Designing a minibinder against a PLAT domain-containing protein

A phenylalanine on a loop is the landmark of this site on a PLAT domain-containing protein from Burkholderiaceae. The site also includes helices bearing aromatic and charged side chains. All structures and binding effects described here come from computation rather than experiment.

Target sequence: MKKEARDLLGDLINGRLSPEEAEAVYDWYMDNLTVDDPPVTDMLGFSKKEWTAYAHGAEFQDVANWRAHGWPDTCFVCGKPIVSDNFGWLAREHEGRMQLKHVMCPKK

Starting minibinder, 68 residues: SFSKKDKRFLYSLAEQLKENPKEEIKRLVVQLLIEVLEENGYSEEIKEIVKNMTIEELIEFIKYLMKQ

Predicted starting complex, target first:
């Protein structure tokens, strides 16, 4: 594998990678990037909120789906809005699908 | 030692504190960090210490946890 900039979520959306293959690519970049390289998020083409979602509990297939079809905009605990561009939410499975909740709302 | 998922979560928390060093962000990060510590079996004493840390102390503590 070459250390080149790419769009990991785009490859997943277009069916060029499976979710398992996307995780393997991510792991390889994490293992092979150095201080001289751009951040892994830039190298793999993540937006900040896409990286935040992955870091906060989502899987690549969830984030890919949200890029393609739209981000969740409500908290599944309180029903109030979430602005996904802002900090203050987590991604958690609820009723069989990945959803968003506010950090301060109780666990379900 | 923390899982890969926990380490990237911890990294994200440190990034948020560095980029936006406000008390509002600290409060959210402290809540999230306590959840990670609880899931990994840390004592209530350690969780109480974290609640009283400064932003700078939190960043350094998170970096320490990521090395474990």
């Amino acid at each position: 594998m070459k250390k080149e900039a790419r769009d990991l979520l785009g490859d997943l959306i277009n069916g060029r990678l499976s979710p398992e293959e996307a995780e393997a690519v991510y792991d390889w970049y994490m293992d092979n990037l150095t201080v001289d390289d751009p951040p892994v998020t830039d190298m793999l083409g993540f937006s900040k909120k896409e990286w935040t979602a992955y870091a906060h509990g989502a899987e690549f297939q969830d984030v890919a789906n949200w890029r393609a079809h739209g981000w969740p905009d409500t908290c599944f605990v309180c029903g109030k809005p979430i602005v996904s561009d802002n900090f203050g939410w987590l991604a958690r499975e609820h009723e069989g699908r990945m959803q968003l909740k506010h950090v301060m709302c109780p666990k379900k | 030692s923390f899982s890969k998922k926990d380490k990237r979560f911890l990294y994200s928390l440190a990034e948020q504190l560095k980029e936006n060093p406000k008390e509002e962000i600290k409060r959210l990060v402290v809540q999230l960090l306590i959840e990670v510590l609880e899931e990994n079996g840390y004592s209530e004493e350690i969780k109480e210490i974290v609640k009283n840390m400064t932003i700078e102390e939190l960043i350094e503590f998170i970096k320490y946890l990521m090395k474990q």

The binder meets the target through helices 1 and 2. Every swap is in the binder, and each variant is compared with the parent sequence, the best design so far. Swaps carry forward only when their variant becomes the parent.

What happens with Phe9Thr and Gln16Glu in helix 1, plus Val29Ala in helix 2? Predicted affinity increases greatly, and this variant becomes the parent sequence. Thr9 trades packing against target His56 and Leu90 for hydrogen bonds to the backbone of target Ala55. Glu16 pairs with target Lys48, replacing binder Glu19, while Ala29 only grazes target Phe87. Smaller side chains may let the helices settle better, though no swap is tested alone.

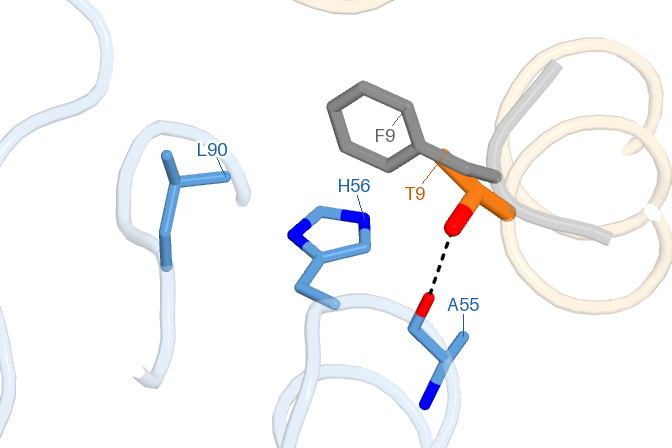
Phe9Thr beside target Ala55, His56 and Leu90, with the old side chain gray, the new orange and target residues blue. The close-ups each come from a single predicted structure, whose polar contacts are dashed; the discussion ignores those that don't recur across predictions.

How do Lys4Tyr and Thr9Phe in helix 1 fare? They are expected to reduce affinity sharply. No reliable bound arrangement emerges, so the cause is uncertain, but tyrosine cannot keep Lys4's salt bridge to target Asp27, and phenylalanine lacks Thr9's hydroxyl.

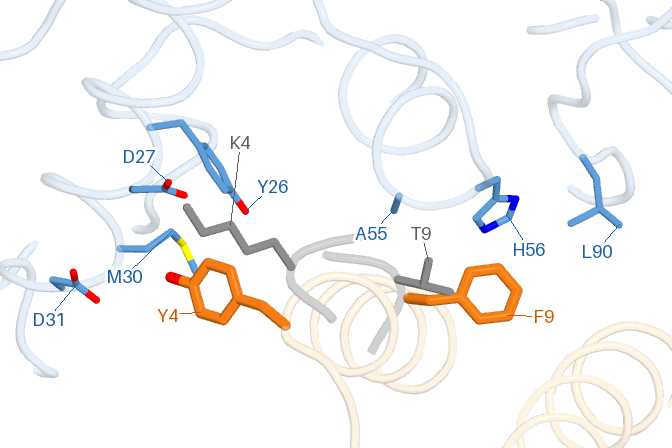
Thr9Phe and Lys4Tyr with target residues including Asp27 and Ala55.

What about Lys5Asn and Tyr11Phe in helix 1, with Gln31Phe in helix 2? Predicted affinity decreases. Asn5 loses the salt bridge to target Glu59, and Phe11 keeps target Trp51 but releases Met30, Leu33 and Val40. Phe31 retains glutamine's partners, so the helix 1 losses seem the likelier cause.

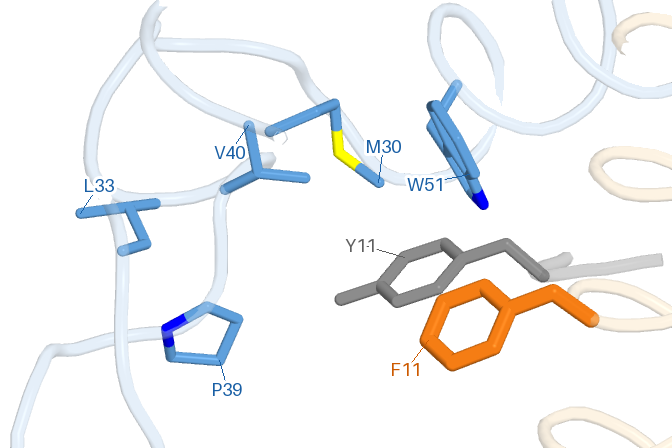
Tyr11Phe with target Met30, Leu33, Pro39, Val40 and Trp51.

What follows from Glu16His with the helix 2 swaps Ile25Ala and Leu28Phe? The combination is expected to reduce affinity. Phe28 meets the same residues as leucine, and Ile25 had little contact to lose. His16 stays against target Phe87 but forfeits the salt bridge to Lys48, suggesting that a negative charge matters here.

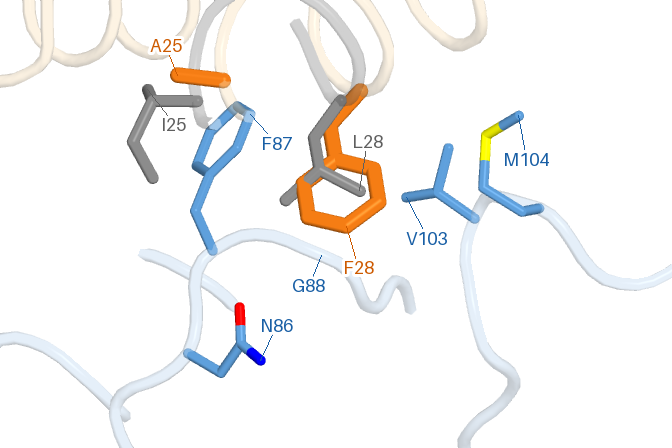
Leu28Phe and Ile25Ala with target residues including Phe87, Gly88 and Met104.

How does the neighboring pair Arg8Thr and Thr9Val perform? Predicted affinity decreases. Thr8 still lies against target Tyr26 and Tyr54 but loses arginine's salt bridge to Glu23. Valine resembles threonine without its hydroxyl, and the hydrogen bonds to target Ala55 disappear. Either polar loss could contribute.

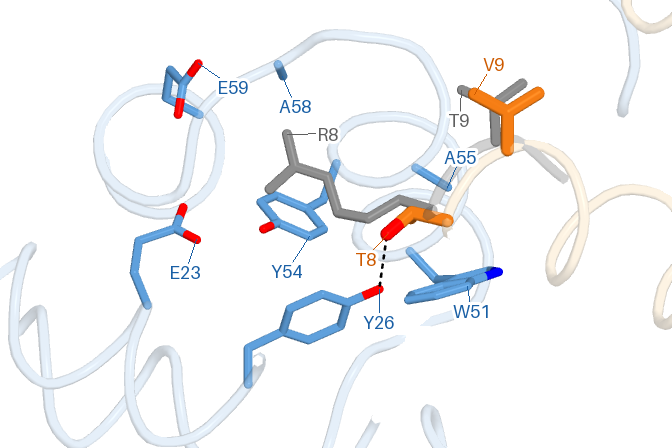
Arg8Thr and Thr9Val with target residues including Glu23, Tyr26, Tyr54 and Ala55.

What do Tyr11Val and Ile25Ala do? They bring a large decrease in predicted affinity. Tyr11 spans target Met30, Leu33, Val40 and Trp51, whereas Val11 scarcely reaches Trp51. Ala25 gives up only a faint contact, so valine's short, branched side chain, also less comfortable in a helix, is the likelier problem.

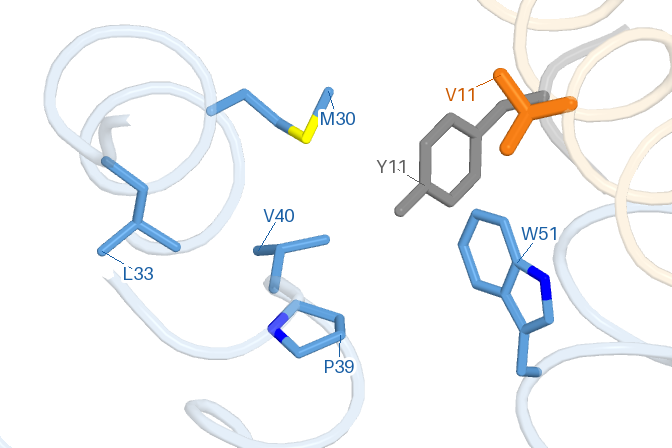
Tyr11Val beside target Met30, Leu33, Val40 and Trp51.

Where do Lys5His and Leu28Thr lead? Predicted affinity decreases. His5 keeps a hydrogen bond to the backbone of target Gly57 but loses the charge pairing with Glu59. Thr28 exchanges target Met104 for Val103, and its polar side chain may suit this hydrophobic patch less well.

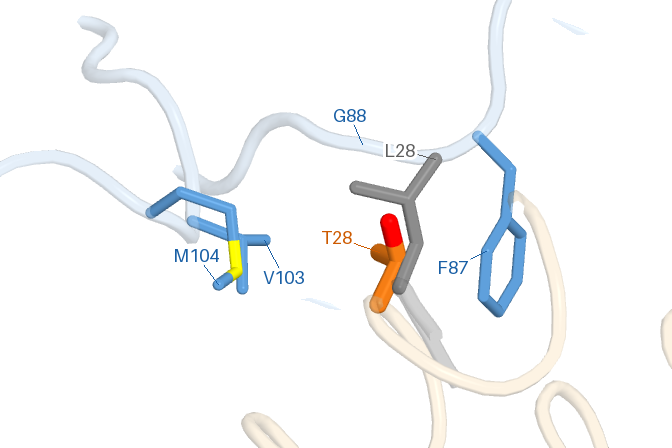
Leu28Thr with target Phe87, Gly88, Val103 and Met104.

What is the effect of Tyr11Leu and Glu15Gln in helix 1? They are expected to enhance affinity, and both enter the parent sequence. Leu11 covers less than tyrosine but preserves packing with target Met30 and Trp51. Where Glu15 merely brushes target Pro39, Gln15 hydrogen-bonds to Trp51. Engaging that tryptophan in both ways may explain the gain.

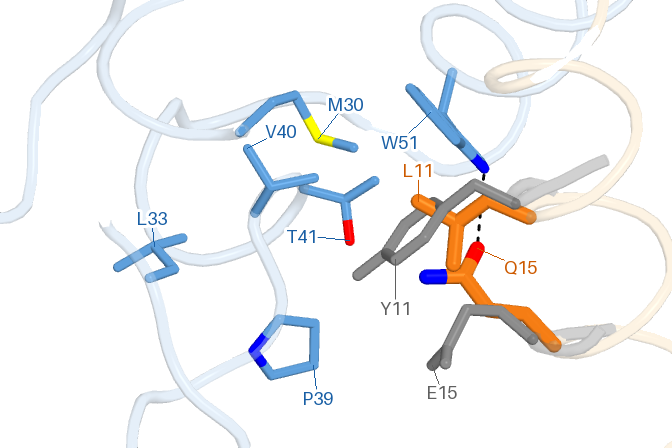
Tyr11Leu and Glu15Gln with target residues including Met30, Pro39 and Trp51.

How about Lys5His, Arg8Lys and Leu28Phe together? Predicted affinity decreases. His5 loses the salt bridge to target Glu59, Lys8 lacks arginine's packing against target Tyr26, and Phe28 leaves target Phe87 and Val103. With losses on both helices, the cost cannot be assigned to one swap.

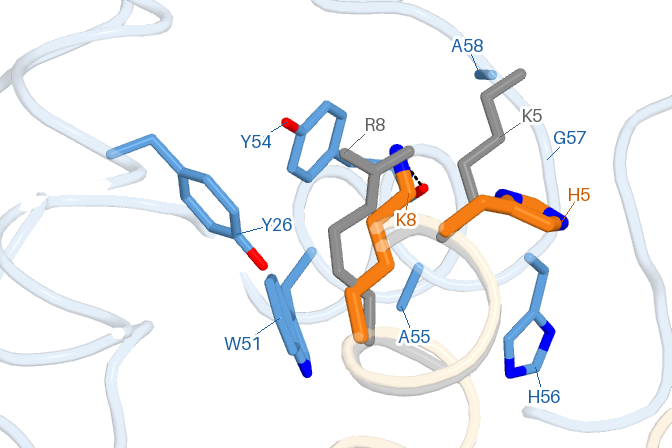
Arg8Lys and Lys5His with target residues including Tyr26, Tyr54 and Gly57.

What comes of Leu11Phe and Glu16Tyr? This pair is expected to reduce affinity substantially. Phe11 reaches more of the target, adding Thr34, Val35 and Val40, yet binder Gln15 loses its hydrogen bond to target Trp51. Tyr16 rests against target Asn86 and Phe87 without the Lys48 salt bridge. Extra packing apparently fails to repay those polar losses.

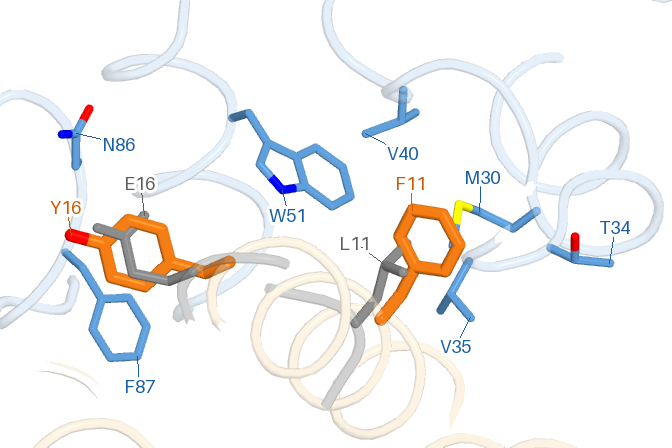
Leu11Phe and Glu16Tyr with target residues including Met30, Trp51 and Phe87.

How do Leu13Ser in helix 1 and Val36Ile in helix 2 compare with the parent sequence? Predicted affinity increases, and both swaps are kept. Ser13 largely withdraws from target Phe87, while binder Leu32 gains Phe87 and Val103. Position 36 has no lasting target contact before or after. Repacking may help, but the contacts do not clearly explain the gain.

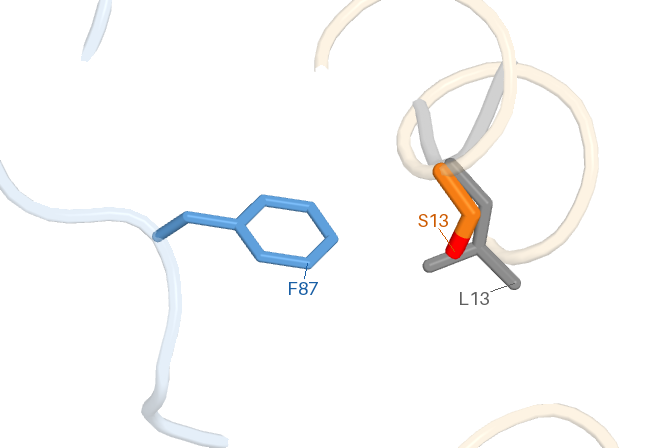
Leu13Ser beside target Phe87.

What results from Ser13Ala, Gln31Glu and, in helix 4, Glu56Asp? Predicted affinity decreases. Ala13 still skims target Phe87, Glu31 stays against target Val103 and Met104, and Asp56 makes no steady contact. These unchanged contacts explain little, though a charge beside nonpolar residues could be costly.

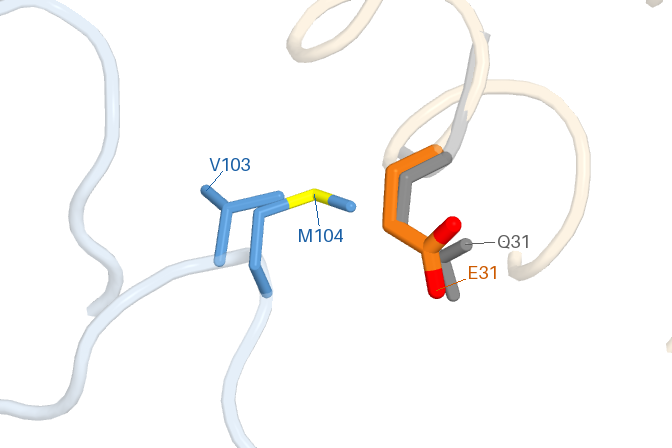
Gln31Glu with target Val103 and Met104.

What if helix 2 takes Gln31Met and Leu32Val? The variant is expected to reduce affinity. Met31 keeps glutamine's partners, but Val32 retains only target Val103, losing Phe87 and Leu90. Binder Ser12 also loses its hydrogen bond to target His56. Valine is probably too short to span the patch.

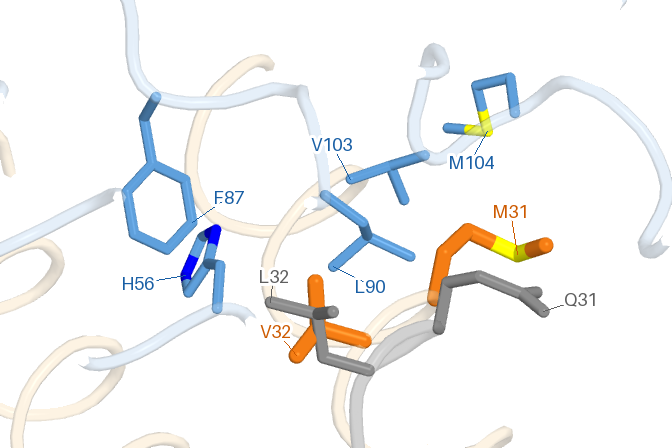
Leu32Val and Gln31Met with target His56, Phe87, Leu90, Val103 and Met104.

How does the binder respond to Lys5Ser, Ser13Tyr and Ala29Ile? Predicted affinity decreases steeply, and the binder cannot be placed with confidence. Serine cannot form lysine's salt bridge to target Glu59, and bulkier residues at 13 and 29 might crowd target Phe87.

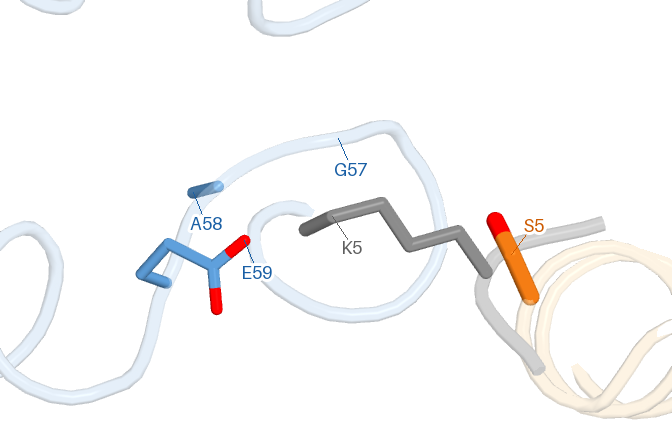
Lys5Ser with target Gly57, Ala58 and Glu59.

What do Lys4His, Leu28Met and Leu32Ala produce? They are expected to reduce affinity greatly. There is no dependable model of this complex, but the swaps replace the binder's charged partner for target Asp27 and both leucines covering target Phe87 and Val103, plausibly loosening both helices' hold.

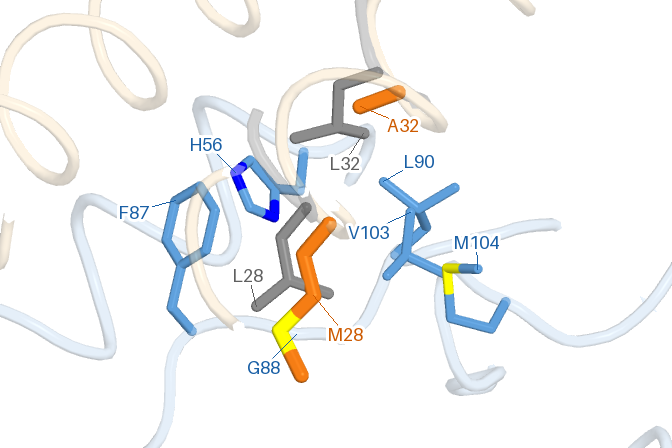
Leu28Met and Leu32Ala with target residues including Phe87, Leu90 and Val103.

What about Ala29Leu with Gln31Met? Predicted affinity decreases sharply. Met31 keeps the same neighbors, while Leu29 presses against target Phe87, which alanine only grazes. Meanwhile binder Arg8, Ser12 and Leu28 lose target Tyr26, His56 and Gly88, respectively. The added bulk may shift the whole binder.

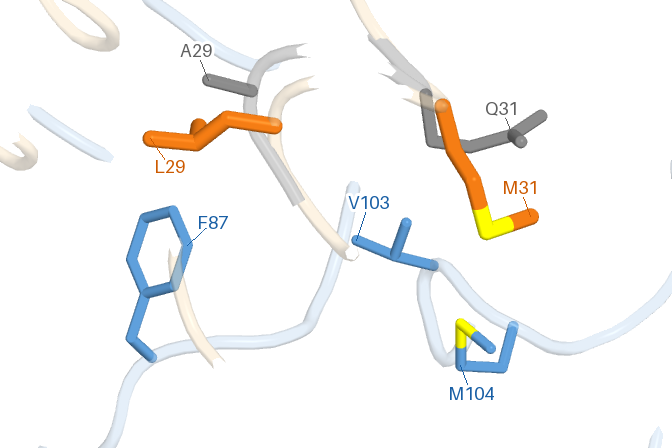
Gln31Met and Ala29Leu with target Phe87, Val103 and Met104.

How do Thr9Trp in helix 1 and Glu35Asp in helix 2 fare? They are expected to reduce affinity. Trp9 reaches target Arg92 and still hydrogen-bonds to Ala55, but the bond between the two backbones is lost. Asp35 turns packing with target Lys107 into a salt bridge. These gains may not offset a poorer fit at position 9.

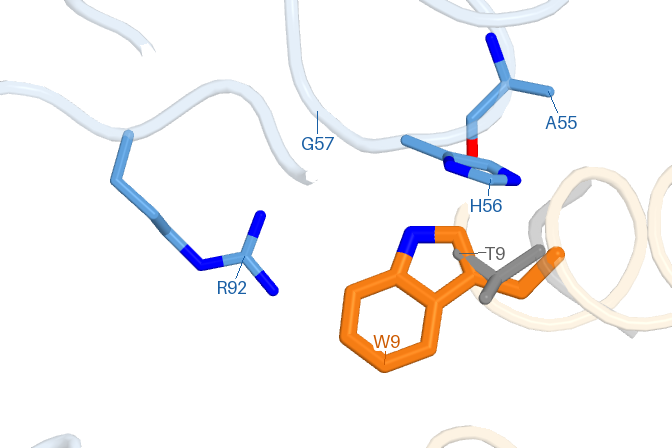
Thr9Trp with target Ala55, His56, Gly57 and Arg92.

The best design overall carries Phe9Thr, Tyr11Leu, Leu13Ser, Glu15Gln, Gln16Glu, Val29Ala and Val36Ile. Its interface is confidently modelled, and its predicted affinity is far above that of the starting design.

Its sequence: SFSKKDKRTLLSSAQELKENPKEEIKRLAVQLLIEILEENGYSEEIKEIVKNMTIEELIEFIKYLMKQ

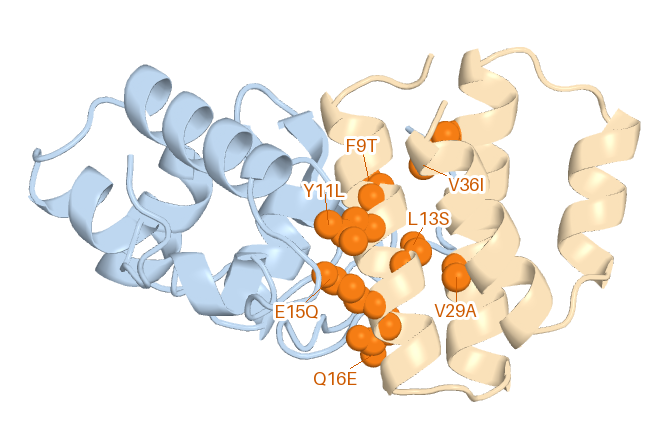
The whole final complex, with the target pale blue, the binder pale orange and side chains that differ from the start as orange spheres.

Along binder helix 1, the predictions favor matched charges: Lys4, Lys5 and Glu16 opposite target Asp27, Glu59 and Lys48, respectively. They also favor Arg8 against target Tyr26 and Tyr54, and the small hydroxyl-bearing Thr9 and Ser12 at target Ala55 and His56. Binder Leu11 packs with target Met30 and Trp51, while Gln15 hydrogen-bonds to that tryptophan.

On helix 2, they favor leucines at 28 and 32, with neutral Gln31 alongside, over the target's hydrophobic Phe87, Leu90, Val103 and Met104. Because swaps come in groups, individual preferences remain inferences. Still, the predictions argue against giving up the helix 1 charge pairs, shortening the leucines at binder positions 11 and 32, or adding bulk at 9, 13 and 29.